# Mutating a minibinder against a Corynebacterium DinB family protein

Target, a DinB family protein from Corynebacterium: MTRDEILIEFITRAHDSLESLGEVDAATASRSPGGHPNSLAWLLWHTGRMLDIQLSKLSGQPQLWHTLELRRQLGLGELGDGMGYAHSDDEARAIQVHRAEDVRGLMSYVHACLDDVQCYALSGPDFDEVIDTSFTPPVTRGVRIVSLIDDAIQHLAQAHYAARILGSRA

Starting minibinder, 80 residues: SDEILIKIYKGSIERLNLVKELLDKAEEKGFENLSDEEIEKLDKVIFDLLDSTDIPGLGDFEPSDEHIKGVKELKEMFEN

Modelled complex:
Amino acid sequence: MTRDEILIEFITRAHDSLESLGEVDAATASRSPGGHPNSLAWLLWHTGRMLDIQLSKLSGQPQLWHTLELRRQLGLGELGDGMGYAHSDDEARAIQVHRAEDVRGLMSYVHACLDDVQCYALSGPDFDEVIDTSFTPPVTRGVRIVSLIDDAIQHLAQAHYAARILGSRA
Amino acid sequence: SDEILIKIYKGSIERLNLVKELLDKAEEKGFENLSDEEIEKLDKVIFDLLDSTDIPGLGDFEPSDEHIKGVKELKEMFEN
Repeated sequence: MTRDEILIEFITRAHDSLESLGEVDAATASRSPGGHPNSLAWLLWHTGRMLDIQLSKLSGQPQLWHTLELRRQLGLGELGDGMGYAHSDDEARAIQVHRAEDVRGLMSYVHACLDDVQCYALSGPDFDEVIDTSFTPPVTRGVRIVSLIDDAIQHLAQAHYAARILGSRA
Repeated sequence: SDEILIKIYKGSIERLNLVKELLDKAEEKGFENLSDEEIEKLDKVIFDLLDSTDIPGLGDFEPSDEHIKGVKELKEMFEN
């Protein structure tokens, strides 16, 4: 596989995973699965926020979250401008949506972030450039991009798990 | 180089396949038929496989022996 084929395949898998969640009502999306506070809404929000923040750092472009005023549009509290790192259980449970269109809005946000990551990656940035020396080995731009997509796919798999548990044990 | 990118991609697919295998086994038993203990174990194994540290460029590429052992043990539990 070429570099571009890996990028396109991986991004396509993320889009397909997100699309295959289907329609989820706001009440189900805001409930915590099993013993975890991270709801489907939290997972979609976190996935999009992580993609958006990290791409913004790579590209120098402003975050979609801010340019589209998505915290306000989706009716989220001030925690919505974070990304959920080190959330307490109460903080994670506070990420809630109330309308079906808000769940679709989170899904559309994640799709848009994935599209922007693909667009950036295919624009021809220097994949071999070291961009972070705080790790061993140092992190290159290419590793950061592909790891970012991987992190998104892993969270979307968690979202599928959450949807299955909530749908069957309501 | 591109070798590391391929490794990350393939490692991710291996982890996702293990998750799919577990969820398929849970579905065969019926998610509504899982005990609270089975749900707790499933939850732990799934989140261990899908370690979301939010540090892109850091983490395991391939599932560890510990991950694989946890999957095997849980599948055996679902078959009983």

The site is mostly helical. Binder helix 1 lies against target I6, F10 and R13 and follows the target helix carrying V143, V146 and I153. Binder helix 2 meets target H36, Q158 and Y161, and the loop after it reaches target F135 and R144. All the structures and binding outcomes here come from computation, not from measurement.

## V45→I/P56→A

Binder V45 has no lasting contact with the target, while P56 sits against target Q54, R144, S147 and L148. Honestly, this mutant looks like an improvement in the prediction, and it becomes the current lead.

A56 now touches target F135, and binder I55 takes over the contact with target Q54 and the backbone hydrogen bond to R144. Removing proline's constraint may let the loop settle better, though V45→I could also contribute.

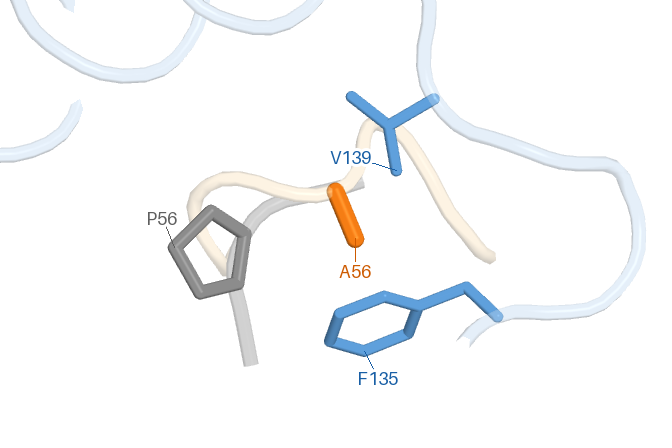
P56→A near target F135 and V139, with the old binder overlaid on the new pose, the old side chain gray, the new one orange and target residues blue. Each close-up shows one of several predicted models, with close polar atoms joined by dashes; the text follows the consensus of the predictions, so the two can differ.

## I6→L/L16→F

In helix 1, binder I6 touches the target's own I6, and L16 touches target I153. Per the model, the pair probably leaves recognition intact, so the lead stays.

L6 keeps its partner, and F16 adds target A157, which binder L50 loses. The larger ring may simply trade one hydrophobic contact for another.

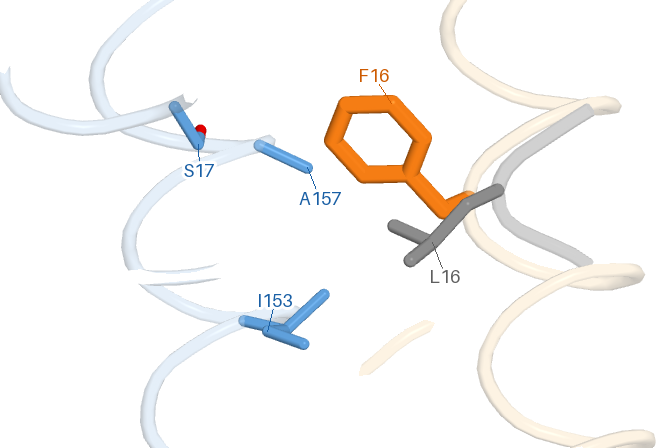
L16→F beside target S17, I153 and A157.

## D2→Q/S12→H/L49→V

Binder D2 forms a salt bridge with target R3, S12 meets target F10 and hydrogen-bonds to D150, and L49 grazes target Q154. Compared with the current lead, this mutant is predicted to reduce affinity sharply.

Q2 loses the salt bridge, H12 lies against target I153 and Q154 instead, and V49 has no stable partner. Binder L5 also loses much of its hydrophobic patch. Histidine may be too bulky for serine's spot, but its effect isn't isolated.

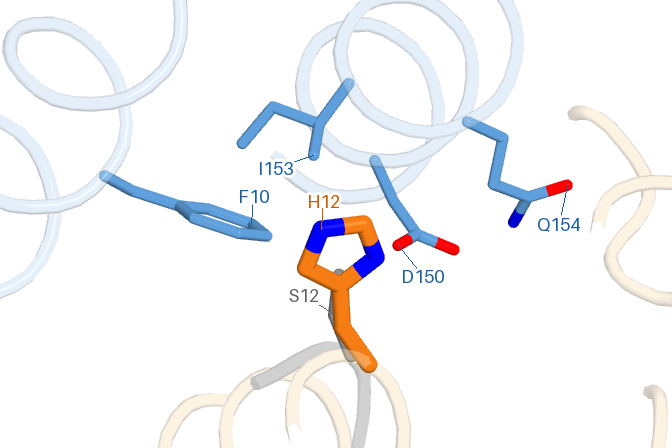
S12→H among target F10, D150, I153 and Q154.

## D43→A/L50→G

In helix 2, D43 hydrogen-bonds to target H36 and Y161, and L50 rests on target Q154, A157 and Q158. When you trim both, predicted affinity holds, and the lead is unchanged.

A43 still touches target Y161 without the hydrogen bonds, and G50 makes only faint contact. Binder S12 and R15 pick up contacts with target Q154, which may offset the losses.

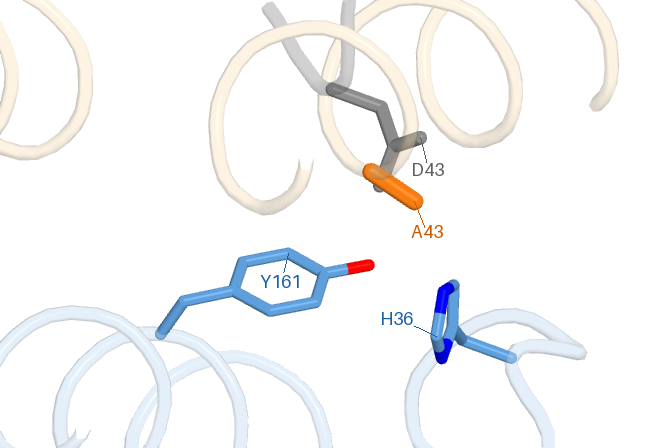
D43→A next to target H36 and Y161.

## Y9→F/L23→I/D24→L

Binder Y9 lies against target M1, I6, E9 and F10. Farther along helix 1, L23 touches target Y161 and R164, and D24 pairs with that arginine. The modelled effect on binding, judged against the current lead, is a large reduction.

F9 moves toward hydrophobic target L7, V146 and I149, I23 loses a backbone hydrogen bond, and L24 loses the salt bridge. Without its hydroxyl, the ring may draw the helix into a poorer position, though the losses at target R164 could matter as much.

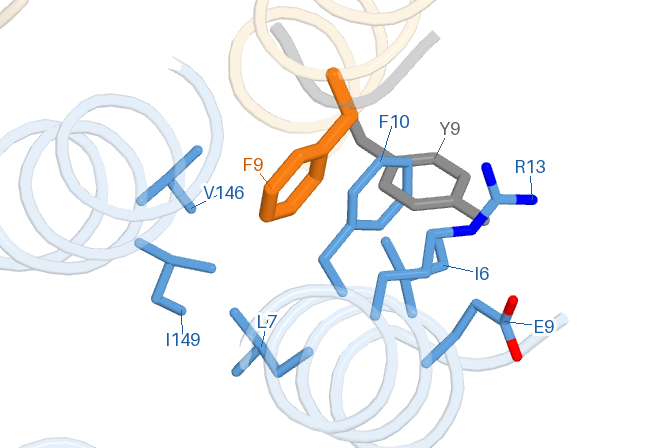
Y9→F with target I6, L7, E9, F10, R13, V146 and I149.

## L5→E/Y9→F/E32→A

Binder L5 nestles among target F127, G142, V143 and V146, Y9 covers the target's N-terminal patch, and loop residue E32 skims target S168. The prediction for this trio: a much worse binder.

E5 has no stable contact, F9 touches only target F10 and V146, and A32 remains peripheral. Putting a charge into a hydrophobic patch is a likely cost, though Y9→F may share the blame.

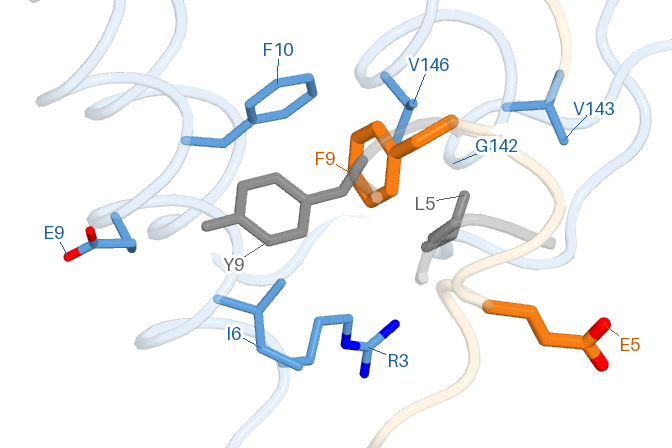
Y9→F and L5→E with target R3, I6, E9, F10, G142, V143 and V146.

## L16→I/L42→P

Binder L16 contacts target I153, and L42, in helix 2, leans on target Y161. Honestly, the mutant looks like a step backward in the model.

I16 keeps its contact, while P42 hardly reaches the tyrosine. Proline lacks the backbone NH that a helix uses for hydrogen bonding, so it is the likelier culprit.

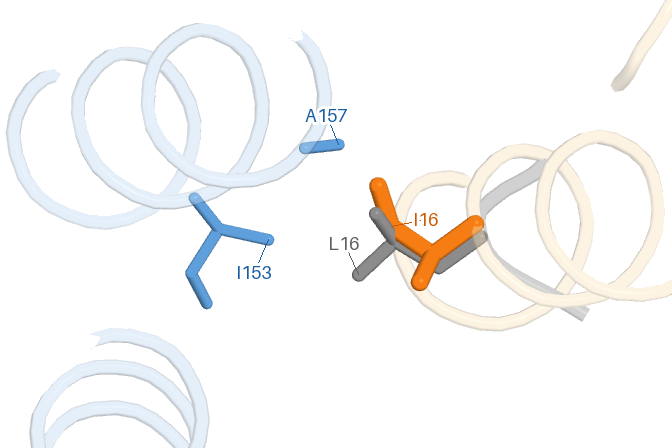
L16→I beside target I153 and A157.

## L34→I/L42→D

Binder loop residue L34 has no consistent partner, and L42 rests against target Y161. Per the model, these mutations probably impair recognition severely.

I34 reaches target I165 and R169, and D42 hydrogen-bonds to target Y161. However, the pose shifts, binder F47 leaves that tyrosine, and binder D43 loses its hydrogen bond to it. Aspartate may disrupt the hydrophobic cluster around the ring.

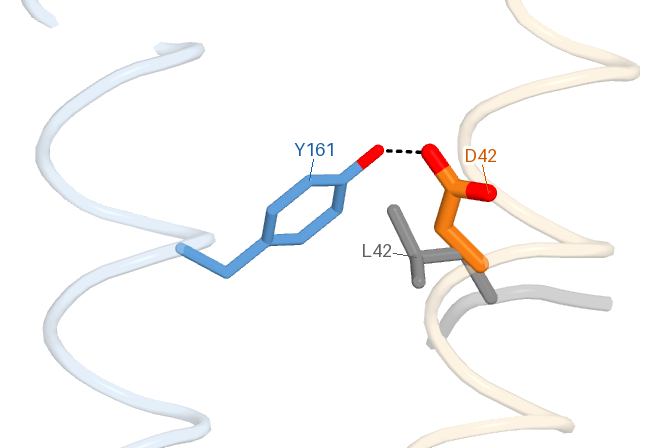
L42→D at target Y161, with the old binder overlaid on the new pose.

## E32→D/I55→M

Binder E32 brushes target S168, while I55 sits among target Q54, R144, S147, L148 and D151. This pair is predicted to preserve the current lead's affinity, and it isn't carried forward.

D32 stays at the fringe. M55 swaps target D151 for M50 and retains the backbone hydrogen bond to R144, suggesting that a flexible hydrophobic side chain also fits here.

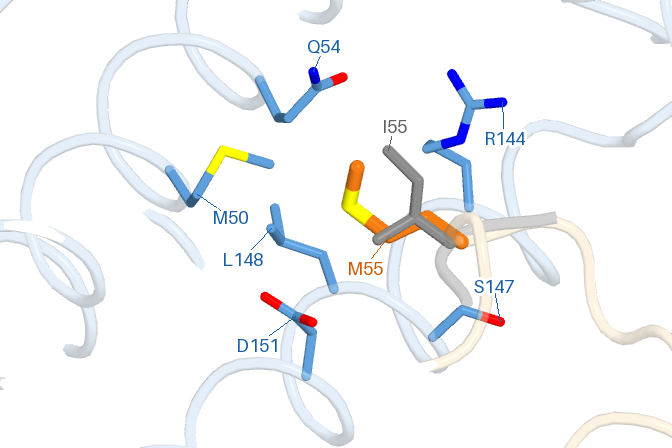
I55→M among target M50, Q54, R144, S147, L148 and D151.

## I6→L/D36→E/L50→G

Binder I6 meets target I6, D36 has no stable contact in the lead, and L50 covers target Q154, A157 and Q158. When you put these mutations in, predicted affinity rises, making this the current lead.

L6 adds target M1, E36 stays unengaged, and G50 keeps only light contact. Binder Y9 gains target R13, while binder S12 and R15 engage target Q154, as they did with D43→A/L50→G. Removing leucine may give helix 1 room there. Still, I6→L and L50→G each appeared in a neutral mutant, so the credit belongs to the combination.

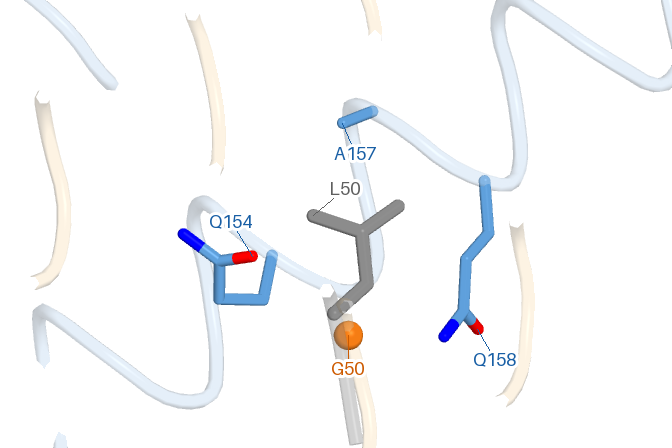
L50→G opposite target Q154, A157 and Q158.

## Y9→W/I13→D/A56→F

Binder Y9 now hydrogen-bonds to target R13, I13 rests against that arginine, and A56 touches target F135. Judged against the new lead, the computed effect is a reduction in binding.

W9 keeps its neighbors but loses the hydrogen bond. D13 gains a salt bridge to target R13, and F56 reaches target R144 as binder I55 loses packing there. The bigger rings may disturb more than the new charge pair repays.

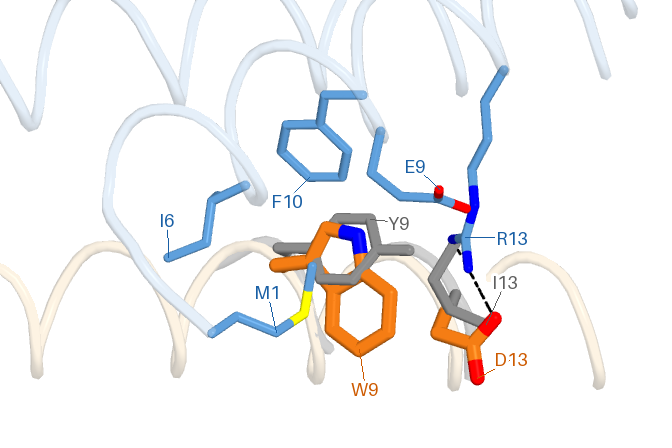
Y9→W and I13→D with target M1, I6, E9, F10 and R13.

## Y9→K/L16→F/K75→I

Binder Y9 spans target M1, I6, E9, F10 and R13, and L16 meets target I153 and Q154. K75, in helix 3, is off the interface. The modelled verdict: no real change in binding, so the lead stays.

K9 forms a salt bridge with target E9 and still touches F10, F16 meets target S17, I153 and A157, and I75 remains uninvolved. The charge pair may compensate for the missing tyrosine ring.

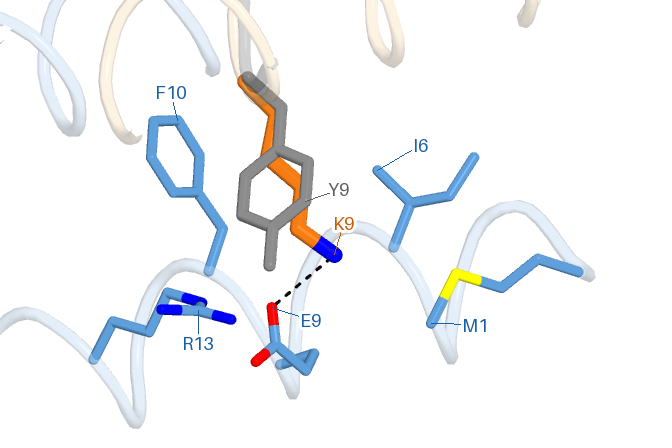
Y9→K near target M1, I6, E9, F10 and R13.

## R15→F/L16→Y/I55→W

Binder R15 makes a salt bridge to target D150 and a hydrogen bond to Q154. L16 touches target I153 and Q154, and I55 contacts target Q54, R144, L148 and D151. Honestly, the prediction makes this mutant look like a setback.

F15 loses both polar interactions, and W55 retains only target D151, although Y16 gains a hydrogen bond to target S17. Both the lost charge and an oversized tryptophan are plausible causes.

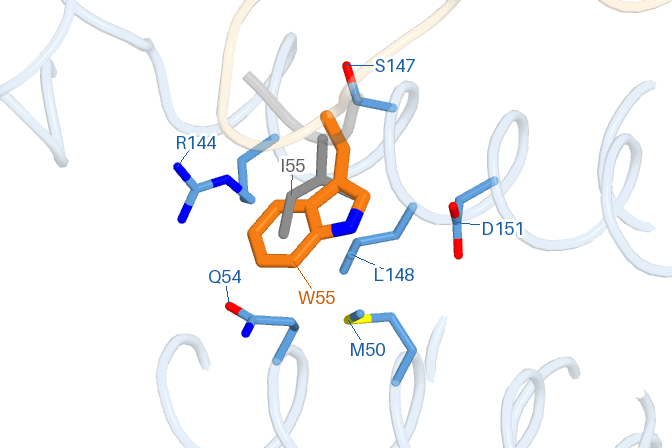
I55→W with target M50, Q54, R144, S147, L148 and D151.

## Y9→K/L16→F

Here binder K75 is left alone, while Y9, bonded to target R13, and L16, against target I153 and Q154, change again. Per the model, recognition probably stays about the same, and the lead is kept.

K9 again pairs with target E9, and F16 again reaches target S17 and A157. The matching outcome suggests that K75→I contributes little.

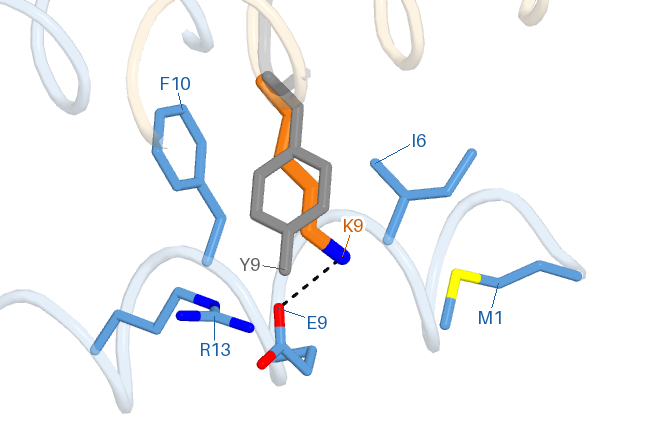
Y9→K alongside target M1, I6, E9, F10 and R13.

## I8→L/R15→E

Binder I8 lies against target V146 and D150, and R15 bonds to target D150 and Q154. Relative to the current lead, the pair is predicted to reduce affinity.

L8 exchanges target D150 for V143, and E15 disengages. Repulsion between glutamate and target D150 is a reasonable explanation, and the R15→F mutant also suffered when that salt bridge went. Neither mutant isolates position 15, though.

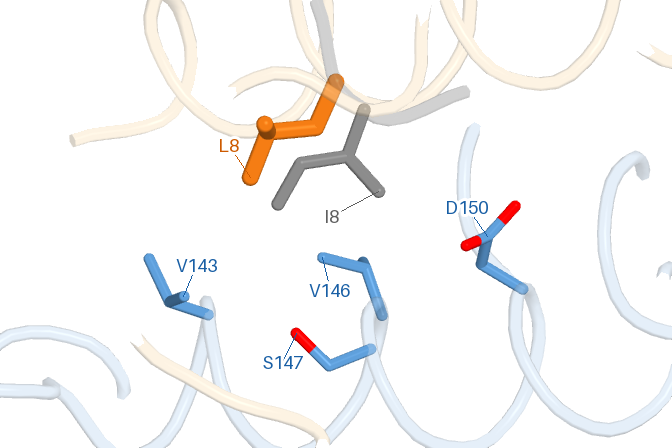
I8→L near target V143, V146, S147 and D150.

## L16→H/E32→F/L34→N

Binder L16 contacts target I153 and Q154, while E32 and L34 just skim the area around target R169. When you put these three in, predicted affinity falls steeply.

H16 hydrogen-bonds to target S17, F32 lies against target R164, I165 and S168, and N34 makes a backbone hydrogen bond to target R169. Meanwhile, binder I4, Y9 and R15 lose some packing. Helix 1 may be unsettled, but the contacts don't readily explain so large a drop.

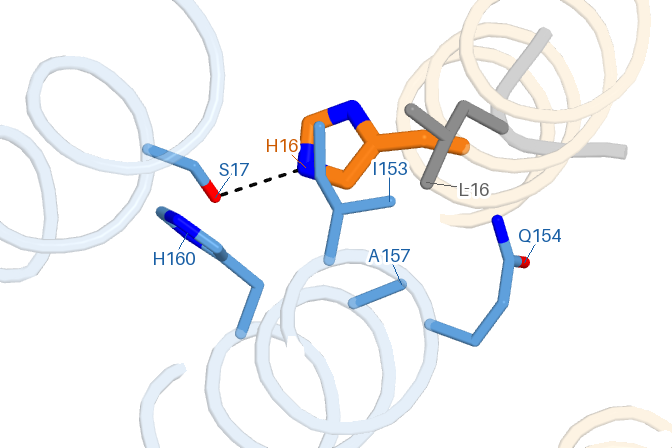
L16→H among target S17, I153, Q154, A157 and H160.

## The design carrying I6→L/D36→E/V45→I/L50→G/P56→A

The best design overall combines V45→I/P56→A with I6→L/D36→E/L50→G. It is predicted to bind far better than the start, and its interface is modelled with confidence.

Final sequence: SDEILLKIYKGSIERLNLVKELLDKAEEKGFENLSEEEIEKLDKIIFDLGDSTDIAGLGDFEPSDEHIKGVKELKEMFEN

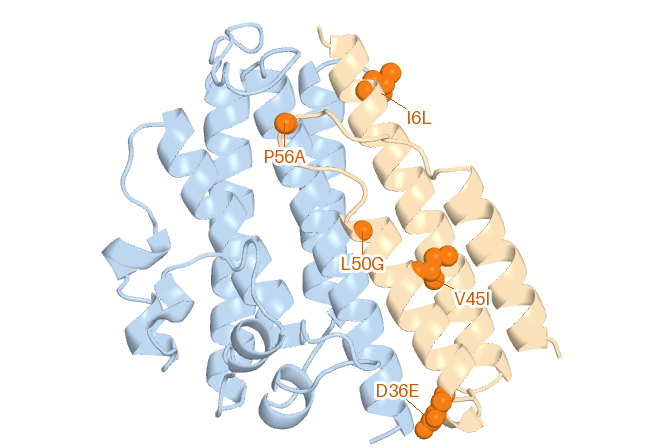
The whole final complex, with the target pale blue, the binder pale orange and side chains that differ from the start as orange spheres.

## What this target wants from a binder

Along binder helix 1, the predictions favor hydrophobic L5 against target F127, V143 and V146, plus small, polar S12 and positive R15 facing target D150 and Q154. Position 9 seems to suit a side chain with a polar tip: tyrosine, or lysine when paired with F16. Leucine or phenylalanine at 16 covers target I153, and acidic D24 and E27 complement target R164.

On helix 2, they favor hydrophobic L42, I46 and F47 around target Y161, while position 50 can be as small as glycine. The following loop does well with alanine at 56 and isoleucine or methionine at 55, keeping the backbone hydrogen bond to target R144.

The predictions argue against acids at binder positions 5, 15 and 42, proline at 42, phenylalanine at 9, and bulky rings at 12 or 55. These warnings all come from combined mutations, so treat each as an inference. Be wary, too, of new contacts around binder residues 32–34 that come with losses elsewhere in the interface.